The target is a bacterial sulfatase-modifying factor enzyme-like domain-containing protein, possibly a single domain of it.

Target sequence: MPSTSSPIPPASSPPPAPIPDDMRGVPGGRFFMGQDDIGEMDERPRHAVLVQPFLLDLTEVTHEAYYRCVETKVCRPHSAASAEANKLGDDRKFRTPTRPISGVSHDDAQAYCRWLDKRLPTEPEWERAARGSDGRTYPWGNEEPTHELAVFGASITQPVGSTPKGAGPYGHLDLAGNVWEWVEDRYDPYAYRRDSADRGVPGSCDDILKTQAELRKTGQEGFTGSNPIPEECEFVLRGGAFNYGARGLRSSNRVHHPGRFRLVMSGFRCARDWPNGPVDAVQ

Starting binder sequence: MSEKFDFIKHMIENDFDKMFFDDDTDDEIKEKLNGFIKYQISDEEEIEKLKELVEKKIEERRKRR

Every structure and outcome here expresses a computed view of the interface, and none comes from a laboratory measurement.

Carrying glutamate in place of Tyr39, the binder is predicted to bind far better than its parent, the starting sequence. The tyrosine, in the binder's second helix, lies against the target's Ala81, Ala85, Asp90 and Phe94, and its backbone hydrogen-bonds to Ser82. The glutamate rests against the target's Glu84 and makes a main-chain hydrogen bond with Ala83. A smaller, flexible side chain may let the two backbones meet more comfortably. This design becomes the parent.

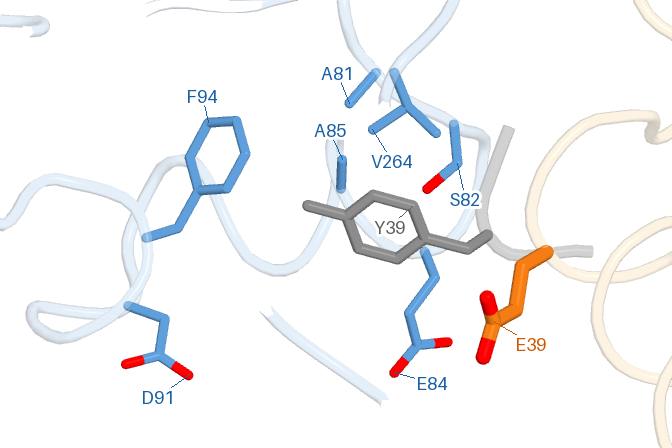
Binder Tyr39 (old side chain, gray) and its glutamate replacement (new, orange), with target residues in blue, including Ala81, Ser82, Glu84 and Phe94. Here and below, any dashes link polar atoms that lie close in one sampled model; the text follows the consensus of the predictions, so the two can differ.

Next to the parent, a design with phenylalanine in place of Glu13 and valine in place of Phe16 is expected to bind far worse. Both positions lie in the first helix. Phe13 touches the target's Asn227 and Pro228 but lacks the backbone hydrogen bond that Glu13 makes to Asn227. Neither residue at position 16 keeps hold of the target, although a small, branched valine could weaken the binder's own fold. Either replacement may be responsible, and both are dropped.

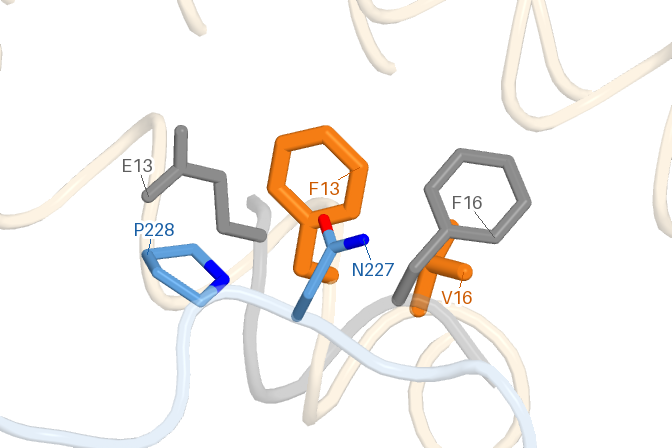
Phenylalanine in place of Glu13 and valine in place of Phe16, with target Asn227 and Pro228.

For tryptophan in place of Glu13 together with proline in place of Asp15, the direction of predicted binding is steeply downward. In the parent's first helix, Glu13 meets the target's Asn227 and Pro228, while Asp15 hydrogen-bonds to its Tyr244 and His257. The altered binder cannot be placed reliably, so its contacts are unknown. Proline cannot make those side-chain bonds and tends to distort a helix, but the tryptophan may also contribute. The parent stands.

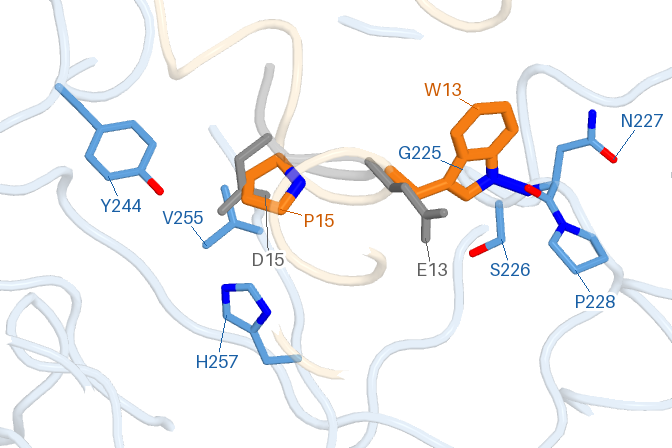
Tryptophan in place of Glu13 and proline in place of Asp15, near target Asn227, Pro228, Tyr244 and His257.

Modelled binding with tryptophan in place of Ile12 is far worse than that of the parent. Neither side chain at this first-helix position consistently reaches the target, yet the main-chain bond between binder Glu39 and target Ala83 disappears. One reading is that the bulky indole disturbs how the binder's helices fit together, displacing a distant contact. Isoleucine stays.

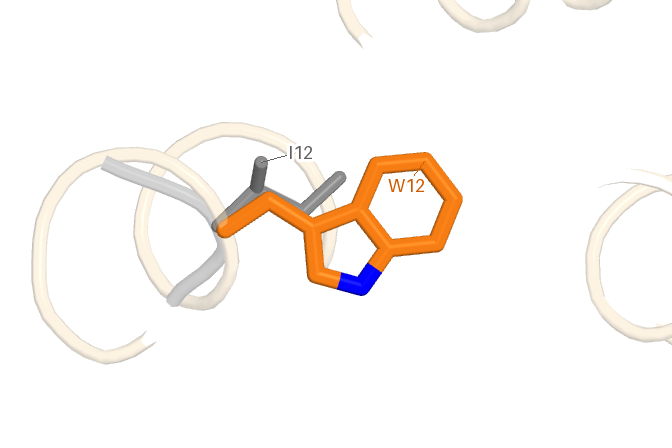
Tryptophan in place of Ile12, with no target residue near enough to draw.

On the next prediction, tyrosine in place of Asp15 would make binding far weaker. No dependable arrangement of the complex emerges, so the explanation rests on the parent, where the aspartate nestles against the target's Tyr244 and hydrogen-bonds to both it and His257. A short carboxylate appears to fit a polar site that a large ring does not, consistent with the earlier proline design. The replacement is discarded.

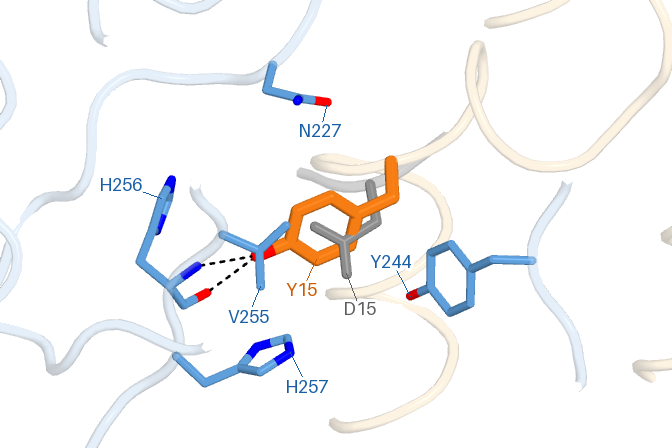
Tyrosine in place of Asp15, beside target Tyr244, Val255 and His257.

When valine in place of Phe20 and aspartate in place of Phe21 are introduced into the parent, predicted binding improves. Both sit in the loop after the first helix, where position 20 only grazes the target's Gly245 before and after. Phe21 lies against the target's Phe152, Gly153 and Gly245, whereas Asp21 hydrogen-bonds to the backbone of Ala246. Binder Met19 loses its main-chain bond to target Gly245. A carboxylate is a good partner for a backbone amide, which may explain the gain, though neither replacement is tested alone. Both pass into the new parent.

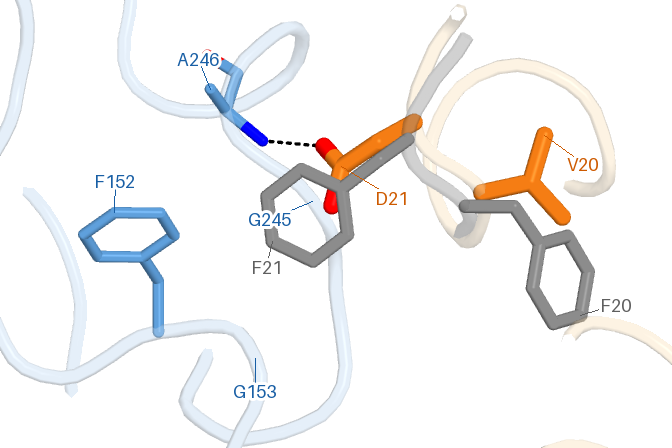
Valine in place of Phe20 and aspartate in place of Phe21, with target Phe152, Gly153, Gly245 and Ala246.

Carrying proline in place of Asp15 and leucine in place of Asp22, the binder is computed to bind far worse than the parent. Its position on the target is too uncertain to interpret. The replacements remove two carboxylates: one in the first helix, bonded to the target's Tyr244 and His257, and one in the loop, paired with its Arg247. The result again fits a need for Asp15, while leaving the cost of leucine unknown. Neither is retained.

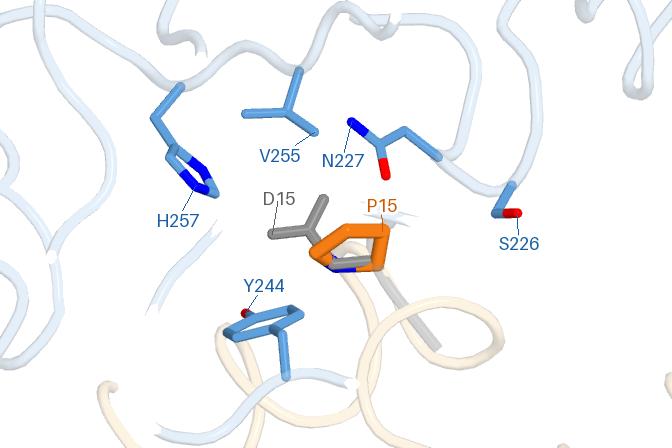
Proline in place of Asp15, with target Asn227, Tyr244 and His257.

Next to the parent, the design with glutamate in place of Met19 is predicted to bind worse. Both side chains, at the end of the first helix, lean on the target's Tyr244, so the contacts alone do not explain the decline. Methionine's nonpolar thioether is plausibly a better neighbour for an aromatic ring than a carboxylate that prefers water. Methionine remains.

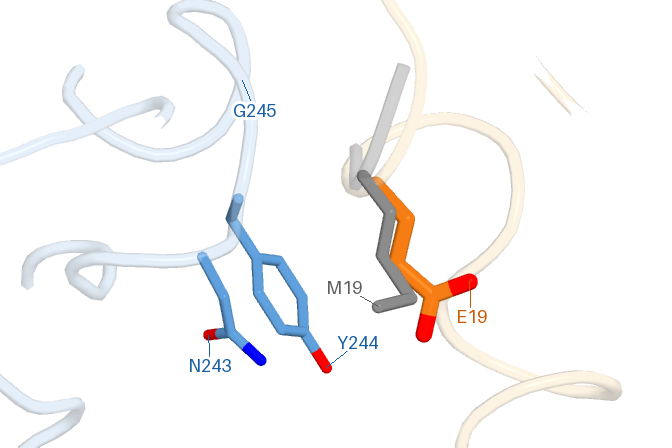
Glutamate in place of Met19, alongside target Asn243, Tyr244 and Gly245.

With valine in place of Lys51, predicted binding moves appreciably in neither direction. This third-helix position has no lasting contact with the target in either form. Elsewhere, binder His10 loses a hydrogen bond to target Glu234, and binder Glu39 loses the salt bridge it makes to target Lys93 in the current parent. Those links may therefore contribute little. The parent is kept.

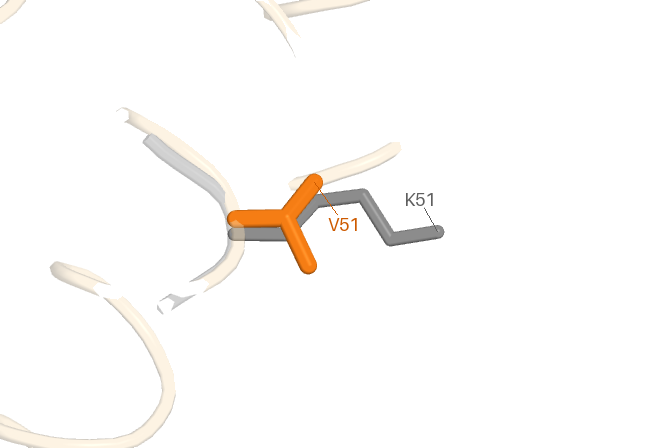
Valine in place of Lys51, with no target residue within drawing range.

Computed binding with glutamine in place of Phe7 is better than that of the parent. The phenylalanine, in the first helix, rests against the target's Phe261, Arg262 and Leu263. Glutamine still touches Phe261 and Leu263 and adds a hydrogen bond to the backbone of Arg262, although binder Glu13 slips away from target Pro228. The amide seems to satisfy a polar group on this loop while preserving much of the ring's fit. This design becomes the parent.

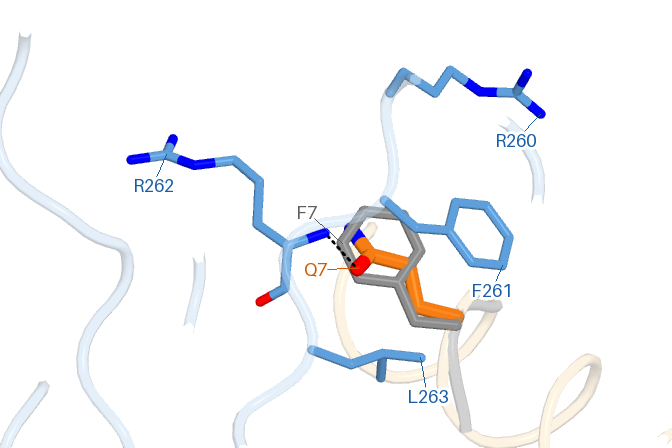
Glutamine in place of Phe7, beside target Arg260, Phe261, Arg262 and Leu263.

As modelled, leucine in place of Phe36 and methionine in place of Gln40 would make binding weaker. Both original residues reach from the second helix to the target's Val264, and Gln40 also hydrogen-bonds to the backbone of its Ala81. Leu36 leaves Val264 and merely brushes target Asn243, while Met40 keeps Val264 but lacks the hydrogen bond. Either lost interaction could account for the decline, and the pair is set aside.

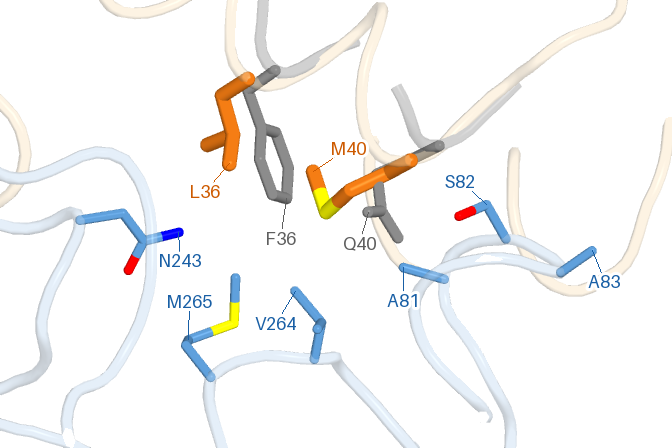
Leucine in place of Phe36 and methionine in place of Gln40, with target Ala81, Asn243 and Val264.

When the parent receives tryptophan in place of Arg64, predicted binding is left essentially unchanged. Neither residue, near the end of the third helix, engages the target persistently. A large aromatic surface presumably offers nothing without a partner to settle against. Arginine is retained.

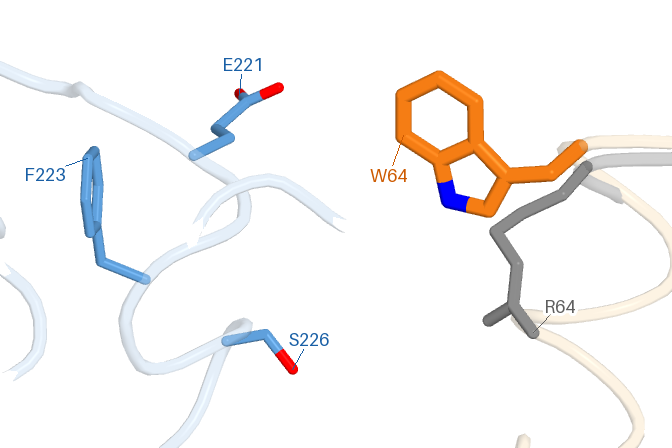
Tryptophan in place of Arg64, with target Glu221, Phe223 and Ser226.

Carrying asparagine in place of His10 and serine in place of Asn14, the binder is expected to bind much like the parent. In the first helix, His10 hydrogen-bonds to the target's Glu234 and touches His257, Pro258 and Phe261; Asn10 keeps only Phe261. Position 14 skims the target either way. Binder Met11 gains contact with target His257, while binder Gln7 loses target Leu263. The histidine's contacts may be dispensable or partly compensated. Neither replacement is carried forward.

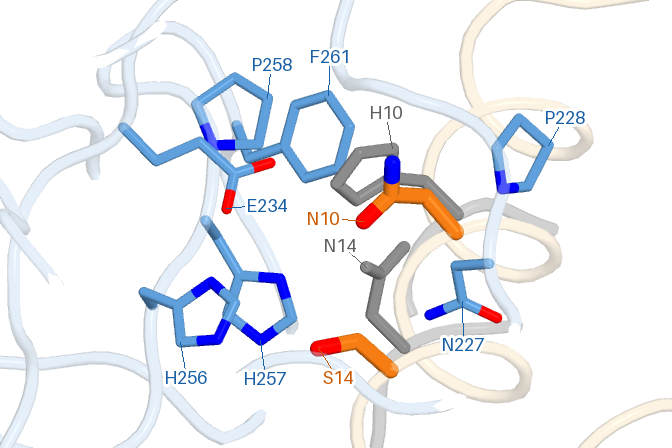
Asparagine in place of His10 and serine in place of Asn14, near target Asn227, Glu234, His257 and Phe261.

Next to the parent, the design with arginine in place of Lys38 is predicted to bind about equally well. The lysine, in the second helix, has only a glancing contact with the target's Ala83, and arginine finds no regular partner. Exchanging positive side chains at the rim apparently matters little. The parent is unchanged.

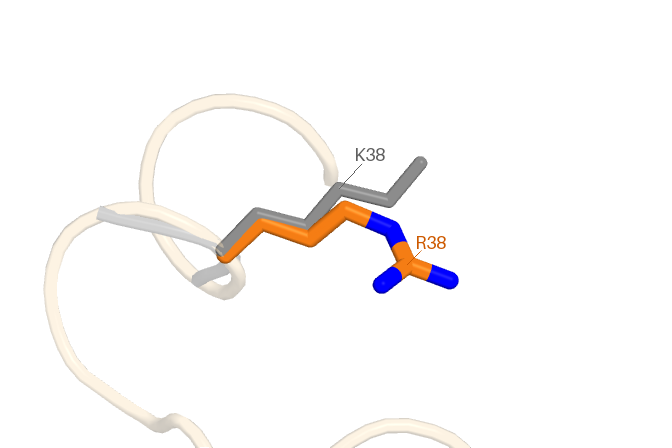
Arginine in place of Lys38, with no target residue close enough to appear.

For glycine in place of Asn14 combined with lysine in place of Phe36, the direction of computed binding is downward. Gly14 trades the asparagine's faint contacts for a backbone hydrogen bond to the target's Ser226. Lys36 gives up the target's Val264 to lie against Asn243 and bond to its backbone. Binder Glu13 regains target Pro228, but binder Asp21 loses its bond to target Ala246. Both designs that remove Phe36 fare worse, suggesting that its nonpolar contact matters, though glycine could also loosen the first helix. Both replacements are dropped.

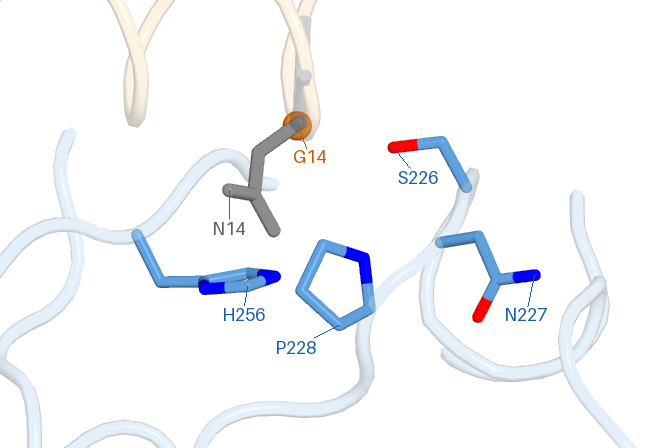
Glycine in place of Asn14, with target Ser226, Asn227, Pro228 and His256.

Predicted binding with valine in place of Asp17 is on par with that of the parent. This first-helix position exchanges a hydrogen bond to the target's Ser226 for contact with its Arg247, and binder Glu13 again touches target Pro228. The gains and the loss may roughly cancel. Aspartate stays.

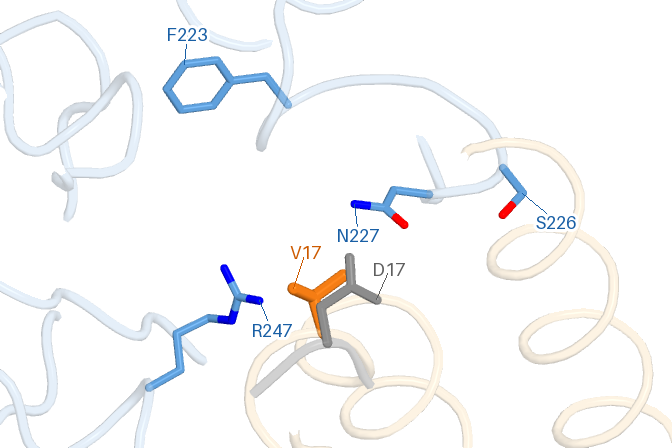
Valine in place of Asp17, near target Phe223, Ser226 and Arg247.

By prediction, isoleucine in place of Val20 would make binding essentially no different. Either loop residue only brushes the target's Gly245, so the extra carbon seems to find nothing useful to cover. Valine is kept.

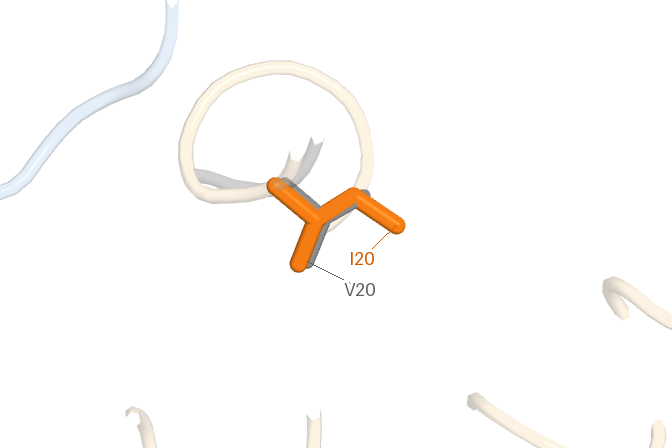
Isoleucine in place of Val20, with no target residue near enough to show.

The best design overall has glutamine in place of Phe7, valine in place of Phe20, aspartate in place of Phe21 and glutamate in place of Tyr39. It is predicted to bind far better than the starting binder, and its interface is modelled with confidence.

Final binder sequence: MSEKFDQIKHMIENDFDKMVDDDDTDDEIKEKLNGFIKEQISDEEEIEKLKELVEKKIEERRKRR

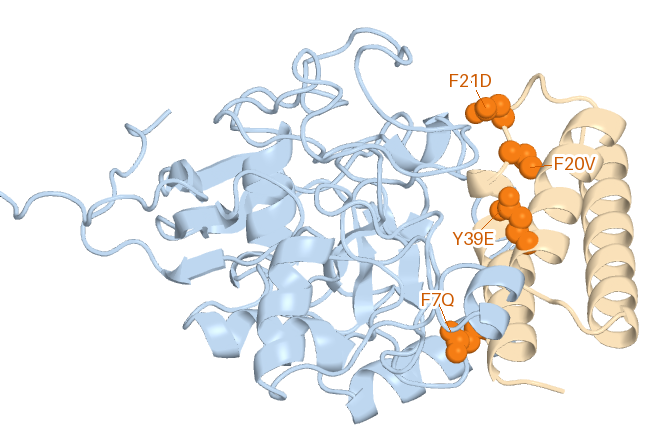
The final complex, with the target pale blue, the binder pale orange and the side chains that differ from the start as orange spheres.

The predictions favor a binder that meets this target with its first two helices and the loop between them. The clearest requirement is a short carboxylate at binder position 15, facing the target's Tyr244 and His257. Nearby, methionine is preferred to glutamate at binder position 19. Binder Lys18 and Asp22 form salt bridges with target Glu40 and Arg247, respectively, though their individual worth is untested.

Where the target presents its backbone, the predictions favor polar residues over aromatic ones: glutamine at binder position 7 beside target Arg262, glutamate at 39 with its main chain bonded to target Ala83, and aspartate at 21 beside target Ala246, the last assessed only together with valine at 20. Against the target's Val264, paired replacements suggest keeping an aromatic ring at binder position 36 and a hydrogen-bonding amide at 40.

Binder positions 17, 20, 38, 51 and 64 tolerate the single replacements tried, and asparagine at 10 with serine at 14 is also neutral. The changes to avoid most, on these predictions, are tyrosine or proline in place of Asp15, the combination of phenylalanine at 13 with valine at 16, and a bulky tryptophan at 12, where a side chain outside the interface may still help to hold it in shape.